Designing a helical minibinder for an Acinetobacter HigA2-like protein

The binder covers a surface made of short helices and loops near the target's N-terminus, a longer helix that follows them, and a small patch from later in the chain. This surface mixes hydrophobic and charged side chains and belongs to a HigA2-like helix-turn-helix domain-containing protein from Acinetobacter. All structures and binding effects here are computed predictions, with no experiment behind them.

Target sequence: MSKIDTQIRHITQPTDNIFADLGLEDAGNLKKEADALANAKLALTRVVADWVQENHFKQEEAAEILGVSRPRLSDAINAKISKFTLDALVTMVSKTGHSITISITN

Starting binder, with three helices: SYFEKQIEILLSELEKKGLSTSKIVEEKRKMLYEQMKEASKNPEHYQNLLENIEKAIEVVKRIPQ

In silico complex, binder last:
């Protein structure tokens, strides 16, 4: 085991798991949980953004259809997922006329 | 930026809970800012990393002092 390999990983290379890099216990499960939630939220925000763009809505028009304020819609379109629960995004997407199906892969 | 503020909150919590010394905190700060810079190349990657940072903050805050 060479000193160079350790220094390269320590100094310059990000790892795949931020929780492990921070020294947190159970980092593998923490990353799986965080990524699963983030990816689900991002996919839902992408649907909203695409729906607005494809229909050429002004944000005010789209917000009215979705039953949210214009700033709330802007946060969704800009994928600011930390401002939303999964429930809120599912509700918003359902009002675009889309059907949501969840697939779980191994 | 908001992301940078979340990074500083996380680092402060790590030090407060005794999970990192001040020297190790500085190494983690450099790593986190580099990851933020790399993630900024793709907005969805940026938001994913931010969500991971916010999850880490929640986990660390629940650790007893």
């Amino acid at each position: 085991m060479s000193k160079i390999d350790t220094q390269i990983r320590h100094i310059t290379q990000p790892t795949d798991n931020i929780f492990a890099d921070l020294g947190l216990e159970d980092a593998g499960n923490l990353k799986k949980e965080a990524d699963a939630l983030a990816n689900a939220k991002l996919a839902l925000t992408r649907v909203v953004a695409d729906w607005v763009q494809e229909n050429h809505f002004k944000q005010e028009e789209a917000a009215e259809i979705l039953g949210v304020s214009r700033p709330r819609l802007s946060d969704a379109i800009n994928a600011k997922i930390s401002k939303f629960t999964l429930d809120a995004l599912v509700t918003m997407v359902s009002k675009t006329g889309h059907s949501i199906t969840i697939s779980i892969t191994n | 930026s908001y992301f940078e503020k979340q990074i500083e909150i996380l680092l402060s919590e790590l030090e407060k809970k005794g999970l990192s010394t001040s020297k190790i905190v500085e190494e983690k700060r450099k790593m986190l800012y580099e990851q933020m810079k790399e993630a900024s190349k793709n907005p969805e990657h940026y938001q994913n990393l931010l969500e991971n940072i916010e999850k880490a903050i929640e986990v660390v805050k629940r650790i007893p002092q």

Every mutation is in the binder, and each candidate is made from and compared with the running best, initially the starting design.

Loop residue L19 only grazes target L24. What does L19T do?

Result: Predicted affinity is about the same, so the starting design stays. Threonine brushes target K3 and L24, and binder Q35 gains contact with target Q13. This loop position seems peripheral.

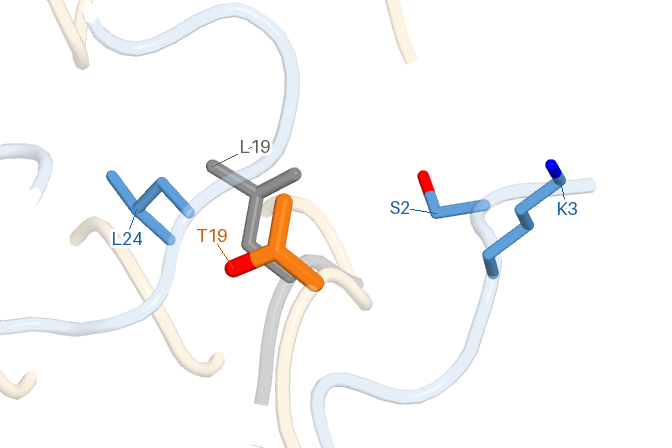
L19T near target S2, K3 and L24, with the old side chain gray, the new one orange and target residues blue, as in all close-ups. Throughout, dashed lines are the polar contacts of just the one model drawn; the text goes by what most predictions agree on, which may be fewer bonds.

K28, in helix 2, lies against target L22 and hydrogen-bonds to its backbone. How does K28V fare?

Result: It is predicted to bind far more weakly, and no reliable binding arrangement emerges. Valine has neither lysine's reach nor its amino group, so it probably cannot replace either interaction.

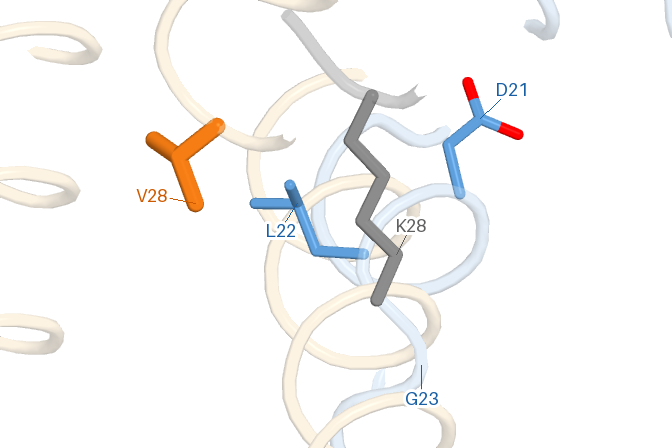
K28V with target D21, L22 and G23.

Q35, also in helix 2, rests on target P14. What follows from Q35Y?

Result: The mutation is expected to enhance affinity, and this candidate becomes the running best. Tyrosine packs against target I11, Q13, P14 and D21 and hydrogen-bonds to D21, although binder N52 loses its packing on target I18. A broad ring with a polar tip appears to suit this mixed surface.

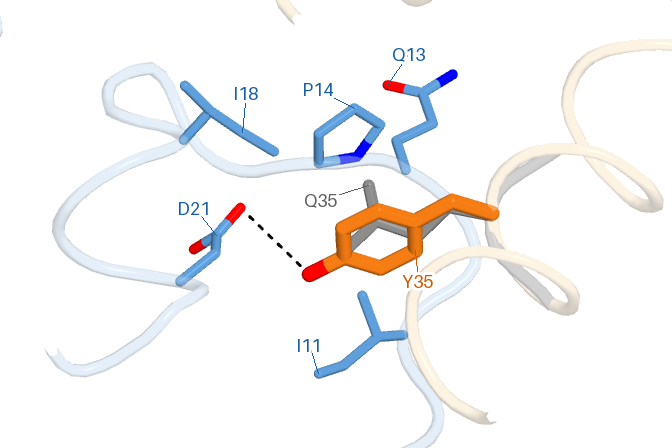
Q35Y with target I11, Q13, P14, I18 and D21.

In helix 3, E54 touches target S82 and hydrogen-bonds to it. What is the effect of E54A?

Result: It is expected to hurt, and E54 stays. Alanine still touches S82, and binder K55 gains contact with target A34, but the hydrogen bond is gone, which likely explains the loss.

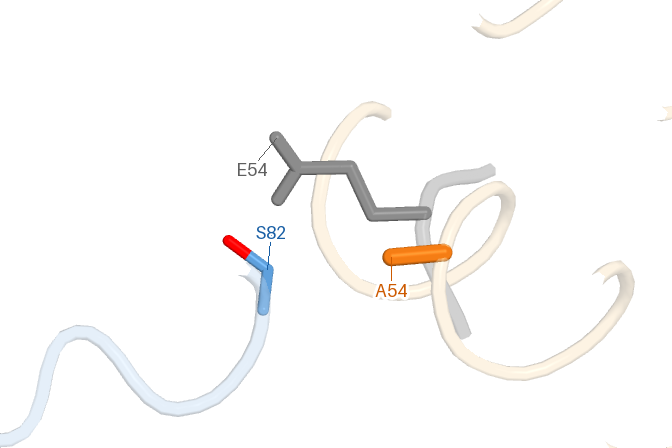
E54A with target S82.

E34, in helix 2, makes only glancing contact with target I11. What happens with E34G?

Result: The candidate is about level by the score and is not kept. Glycine has no lasting contact with the target, suggesting that the glutamate contributes little.

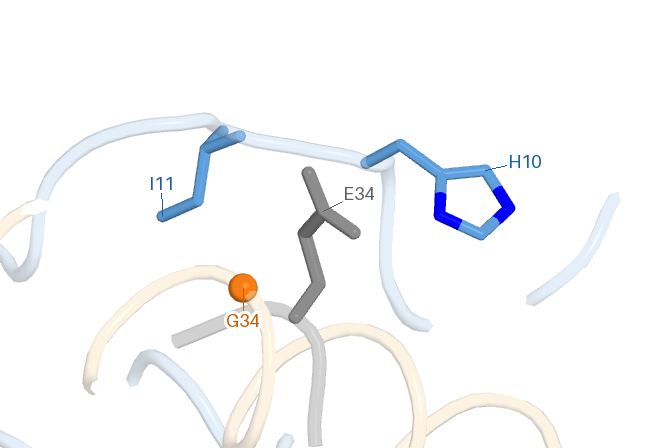
E34G with target H10 and I11.

R62, in helix 3, forms a salt bridge with target E33. How does R62F compare?

Result: It is predicted to bind more weakly. Phenylalanine merely brushes target L37, apparently a poor return for giving up a charge pair.

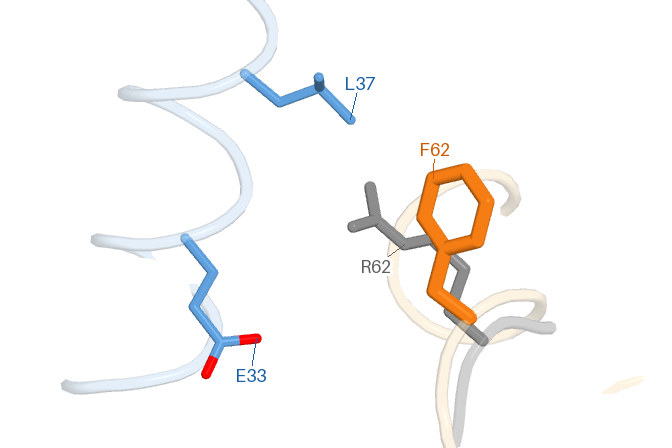
R62F with target E33 and L37.

E58, in helix 3, lies on target L37 and forms a salt bridge with target K41. What does E58W do?

Result: The mutation is expected to reduce affinity. Tryptophan spreads over target L37, A38, K41, I81 and S82, and binder K55 gains contact with target A34. The broader packing seems not to repay the lost salt bridge.

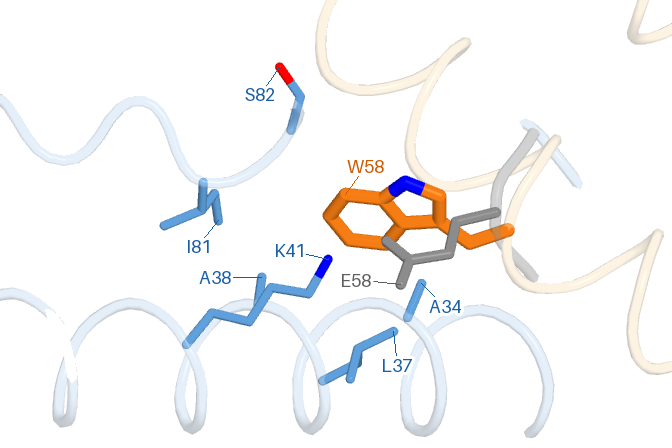
E58W with target A34, L37, A38, K41, I81 and S82.

What about E34L, at the glutamate that grazes target I11?

Result: Little change in affinity is expected, and E34 stays. Leucine also just skims I11, probably burying too little surface to profit from being hydrophobic.

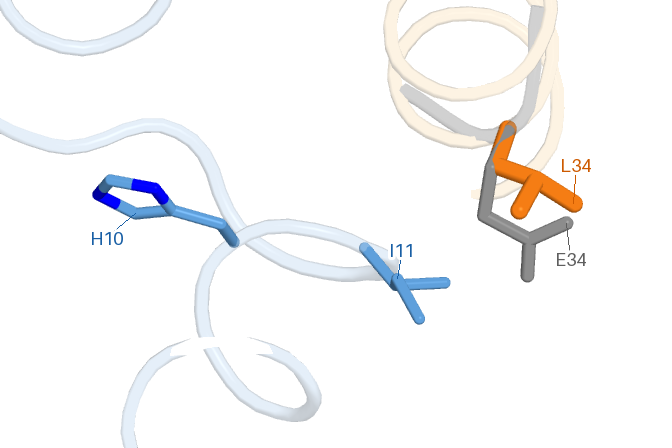
E34L with target H10 and I11.

N52, in helix 3, now touches target I18 only lightly. How does N52Y fare?

Result: It is inferior by the score. Yet tyrosine packs on target P14, D16, N17 and I18 and hydrogen-bonds to the backbone from T15 to I18, while binder V60 and I63 gain contact with target F19 and L30, respectively. These contacts do not explain the decline.

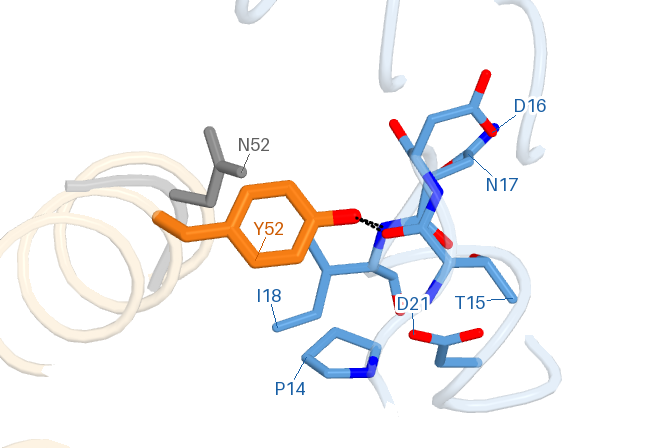
N52Y with target P14, T15, D16, N17, I18 and D21.

E38, in helix 2, brushes target T12. What follows from E38S?

Result: Predicted binding hardly changes, and the mutation is dropped. Serine grazes target T12 and Q13, and binder L10 loses its packing on target L22. Position 38 does not appear to need its length or charge.

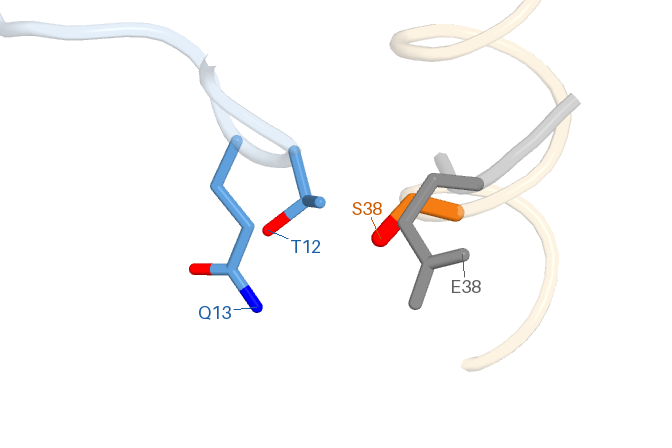
E38S with target T12 and Q13.

E34D shortens the acidic side chain that skims target I11. What is its effect?

Result: It is expected neither to help nor to hurt appreciably, and is not kept. Aspartate grazes target T12 instead, and binder K55 gains contact with target A34. With glycine, leucine and aspartate all tolerated, position 34 likely sits at the rim of the interface.

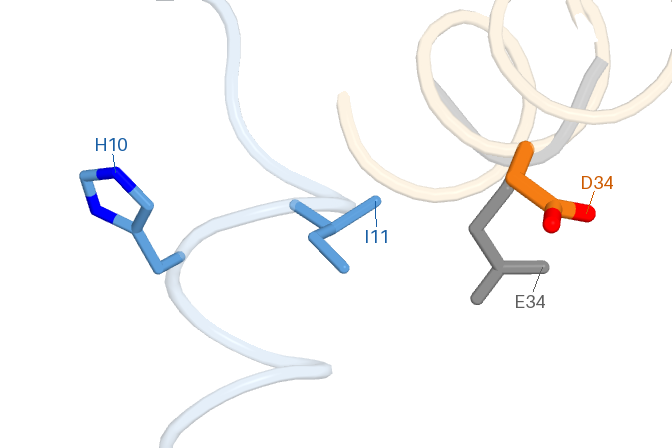
E34D with target H10 and I11.

L10, in helix 1, packs against target L22. What happens with L10T?

Result: It is expected to hurt greatly, and the complex can no longer be modelled with confidence. Threonine is smaller, more polar and less suited to helices, so it may weaken both the hydrophobic surroundings of L22 and the binder's own fold.

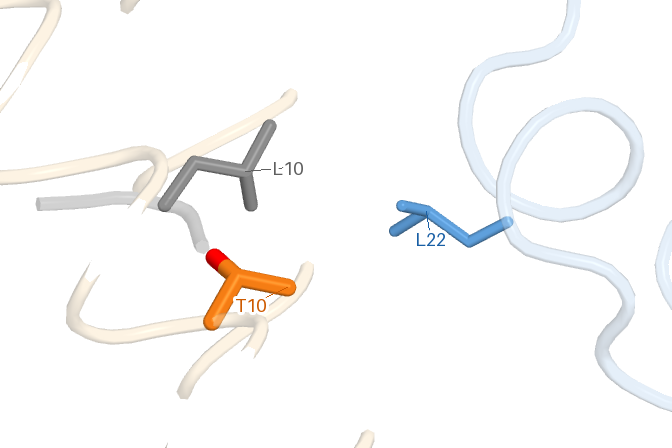
L10T with target L22.

V59, in helix 3, sits against target F19, E33 and A34. How does V59Q compare?

Result: Weaker binding is predicted. The binder shifts, and glutamine packs on target L30 instead. Binder N52 and K55 gain contact with target I18 and A34, respectively, but binder Y35 slips off target Q13 and P14, and binder L49 also leaves P14. A longer polar side chain probably fits poorly in valine's compact space.

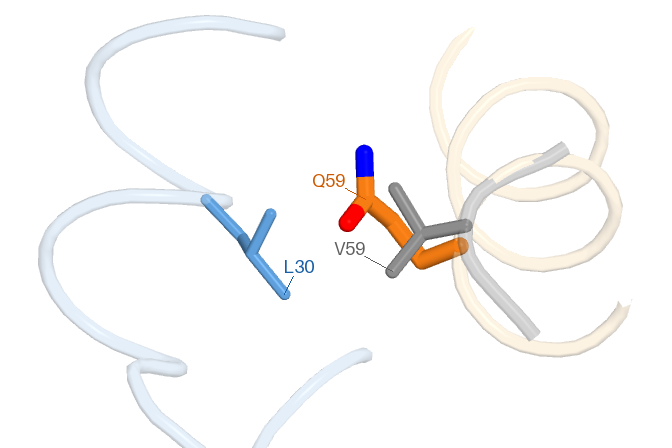
V59Q with target L30.

M31, in helix 2, lies against target D21. What does M31A do?

Result: The mutation is expected to reduce affinity. The binder moves, placing alanine on target I11, while binder L14 loses target L22 and binder L49 loses target P14. Methionine's length may help hold the binder in register.

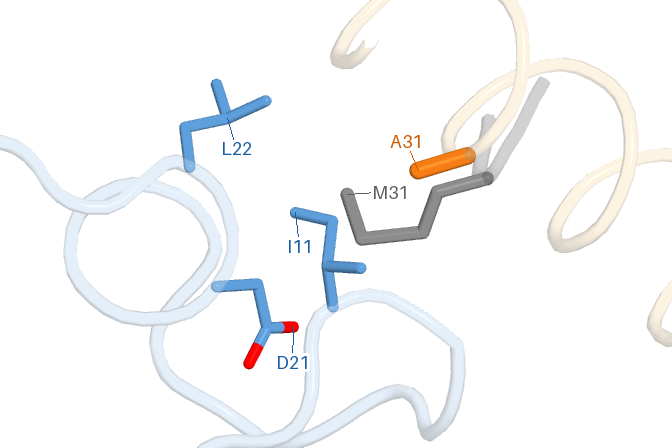
M31A with target I11, D21 and L22.

L14, in helix 1, contacts target L22 and L24. How does L14F fare?

Result: This candidate is inferior by the score. Phenylalanine touches the same leucines, so the contacts offer no explanation, though a rigid ring may fit between them less well.

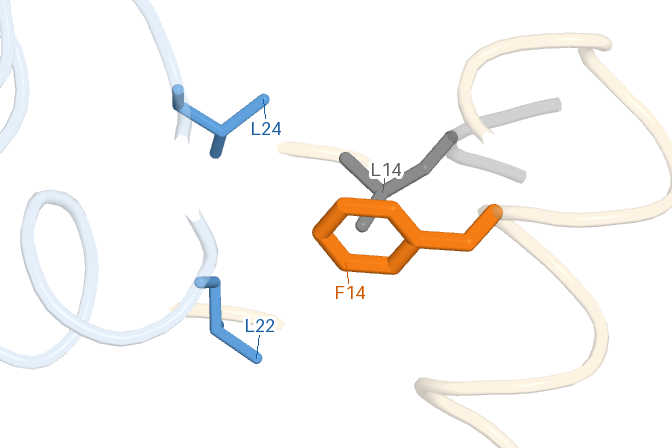
L14F with target L22 and L24.

A56, in helix 3, rests on target F19. What follows from A56L?

Result: A large drop in affinity is predicted, and no trustworthy model of the complex results. Alanine probably lets the helix approach F19 closely, leaving no room for leucine.

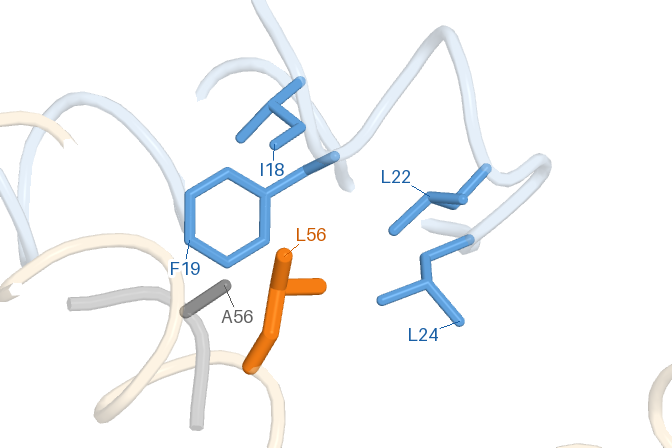
A56L with target I18, F19, L22 and L24.

What is the effect of E54S, at the glutamate that touches and hydrogen-bonds to target S82?

Result: It is expected to hurt. Serine only grazes S82, although binder K55 gains contact with target A34. Like alanine, serine seems too short to reproduce glutamate's hydrogen bond, despite its hydroxyl.

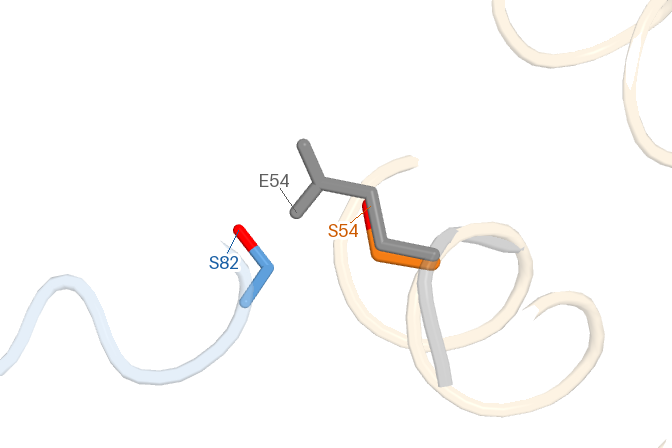
E54S with target S82.

L14K places a charge where leucine meets target L22 and L24. What happens?

Result: The candidate is predicted to bind far more weakly. The binder adopts a different placement, in which lysine has no stable contact with the target. Taken with L14F, this suggests that the site needs both leucine's hydrophobicity and its shape.

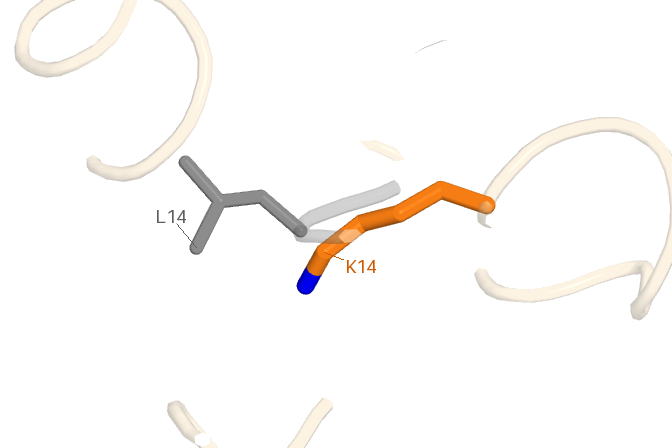
L14K, with the old binder laid onto the new pose.

K55, in helix 3, forms a salt bridge with target D35 and lies on target A38. How does K55I compare?

Result: It is predicted to bind more tightly and becomes the running best. Isoleucine packs on target A34 and S82. Binder E51 gains contact with target I81, binder E54 forms a salt bridge with target K83, and binder I63 meets target L30. A compact hydrophobic side chain may seat helix 3 better, outweighing the lost charge pair.

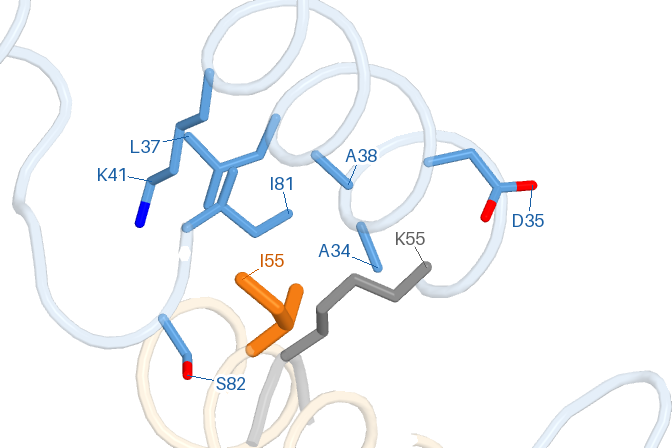
K55I with target A34, D35, L37, A38, K41, I81 and S82.

The overall best is Q35Y+K55I. It is far superior to the start by the score, and its interface is predicted with confidence.

Final binder: SYFEKQIEILLSELEKKGLSTSKIVEEKRKMLYEYMKEASKNPEHYQNLLENIEIAIEVVKRIPQ

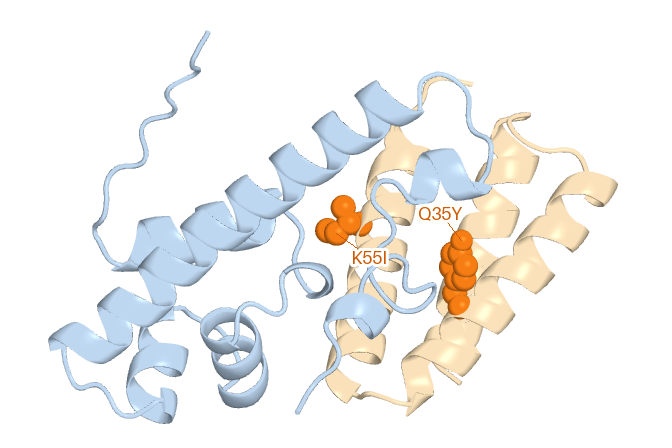
The final complex, with the target pale blue, the binder pale orange and the side chains that differ from the start as orange spheres.

The predictions favor a close hydrophobic fit around target F19, L22 and L24. Binder positions 10 and 14 do best with leucine, 56 with a small alanine and 59 with a compact valine. In helix 2, they favor the long K28, which lies on target L22 and now hydrogen-bonds to the backbone of target D21, together with M31 against D21 and Y35, whose ring and hydroxyl engage target I11 and D21.

Along helix 3, the predictions favor isoleucine at 55 against target A34 and S82, glutamate at 54 for target S82 and K83, and glutamate at 58 for target K41. Arginine is preferred at 62, although in the final model it packs on target L37 rather than pairing with target E33. Binder positions 19, 34 and 38 tolerate the changes tried.

The changes to avoid are polar side chains at binder positions 10, 14 and 59, added bulk at 56, shortening at 28, 31 and 54, and aromatic rings at 14, 52, 58 and 62, even where a ring makes more contacts.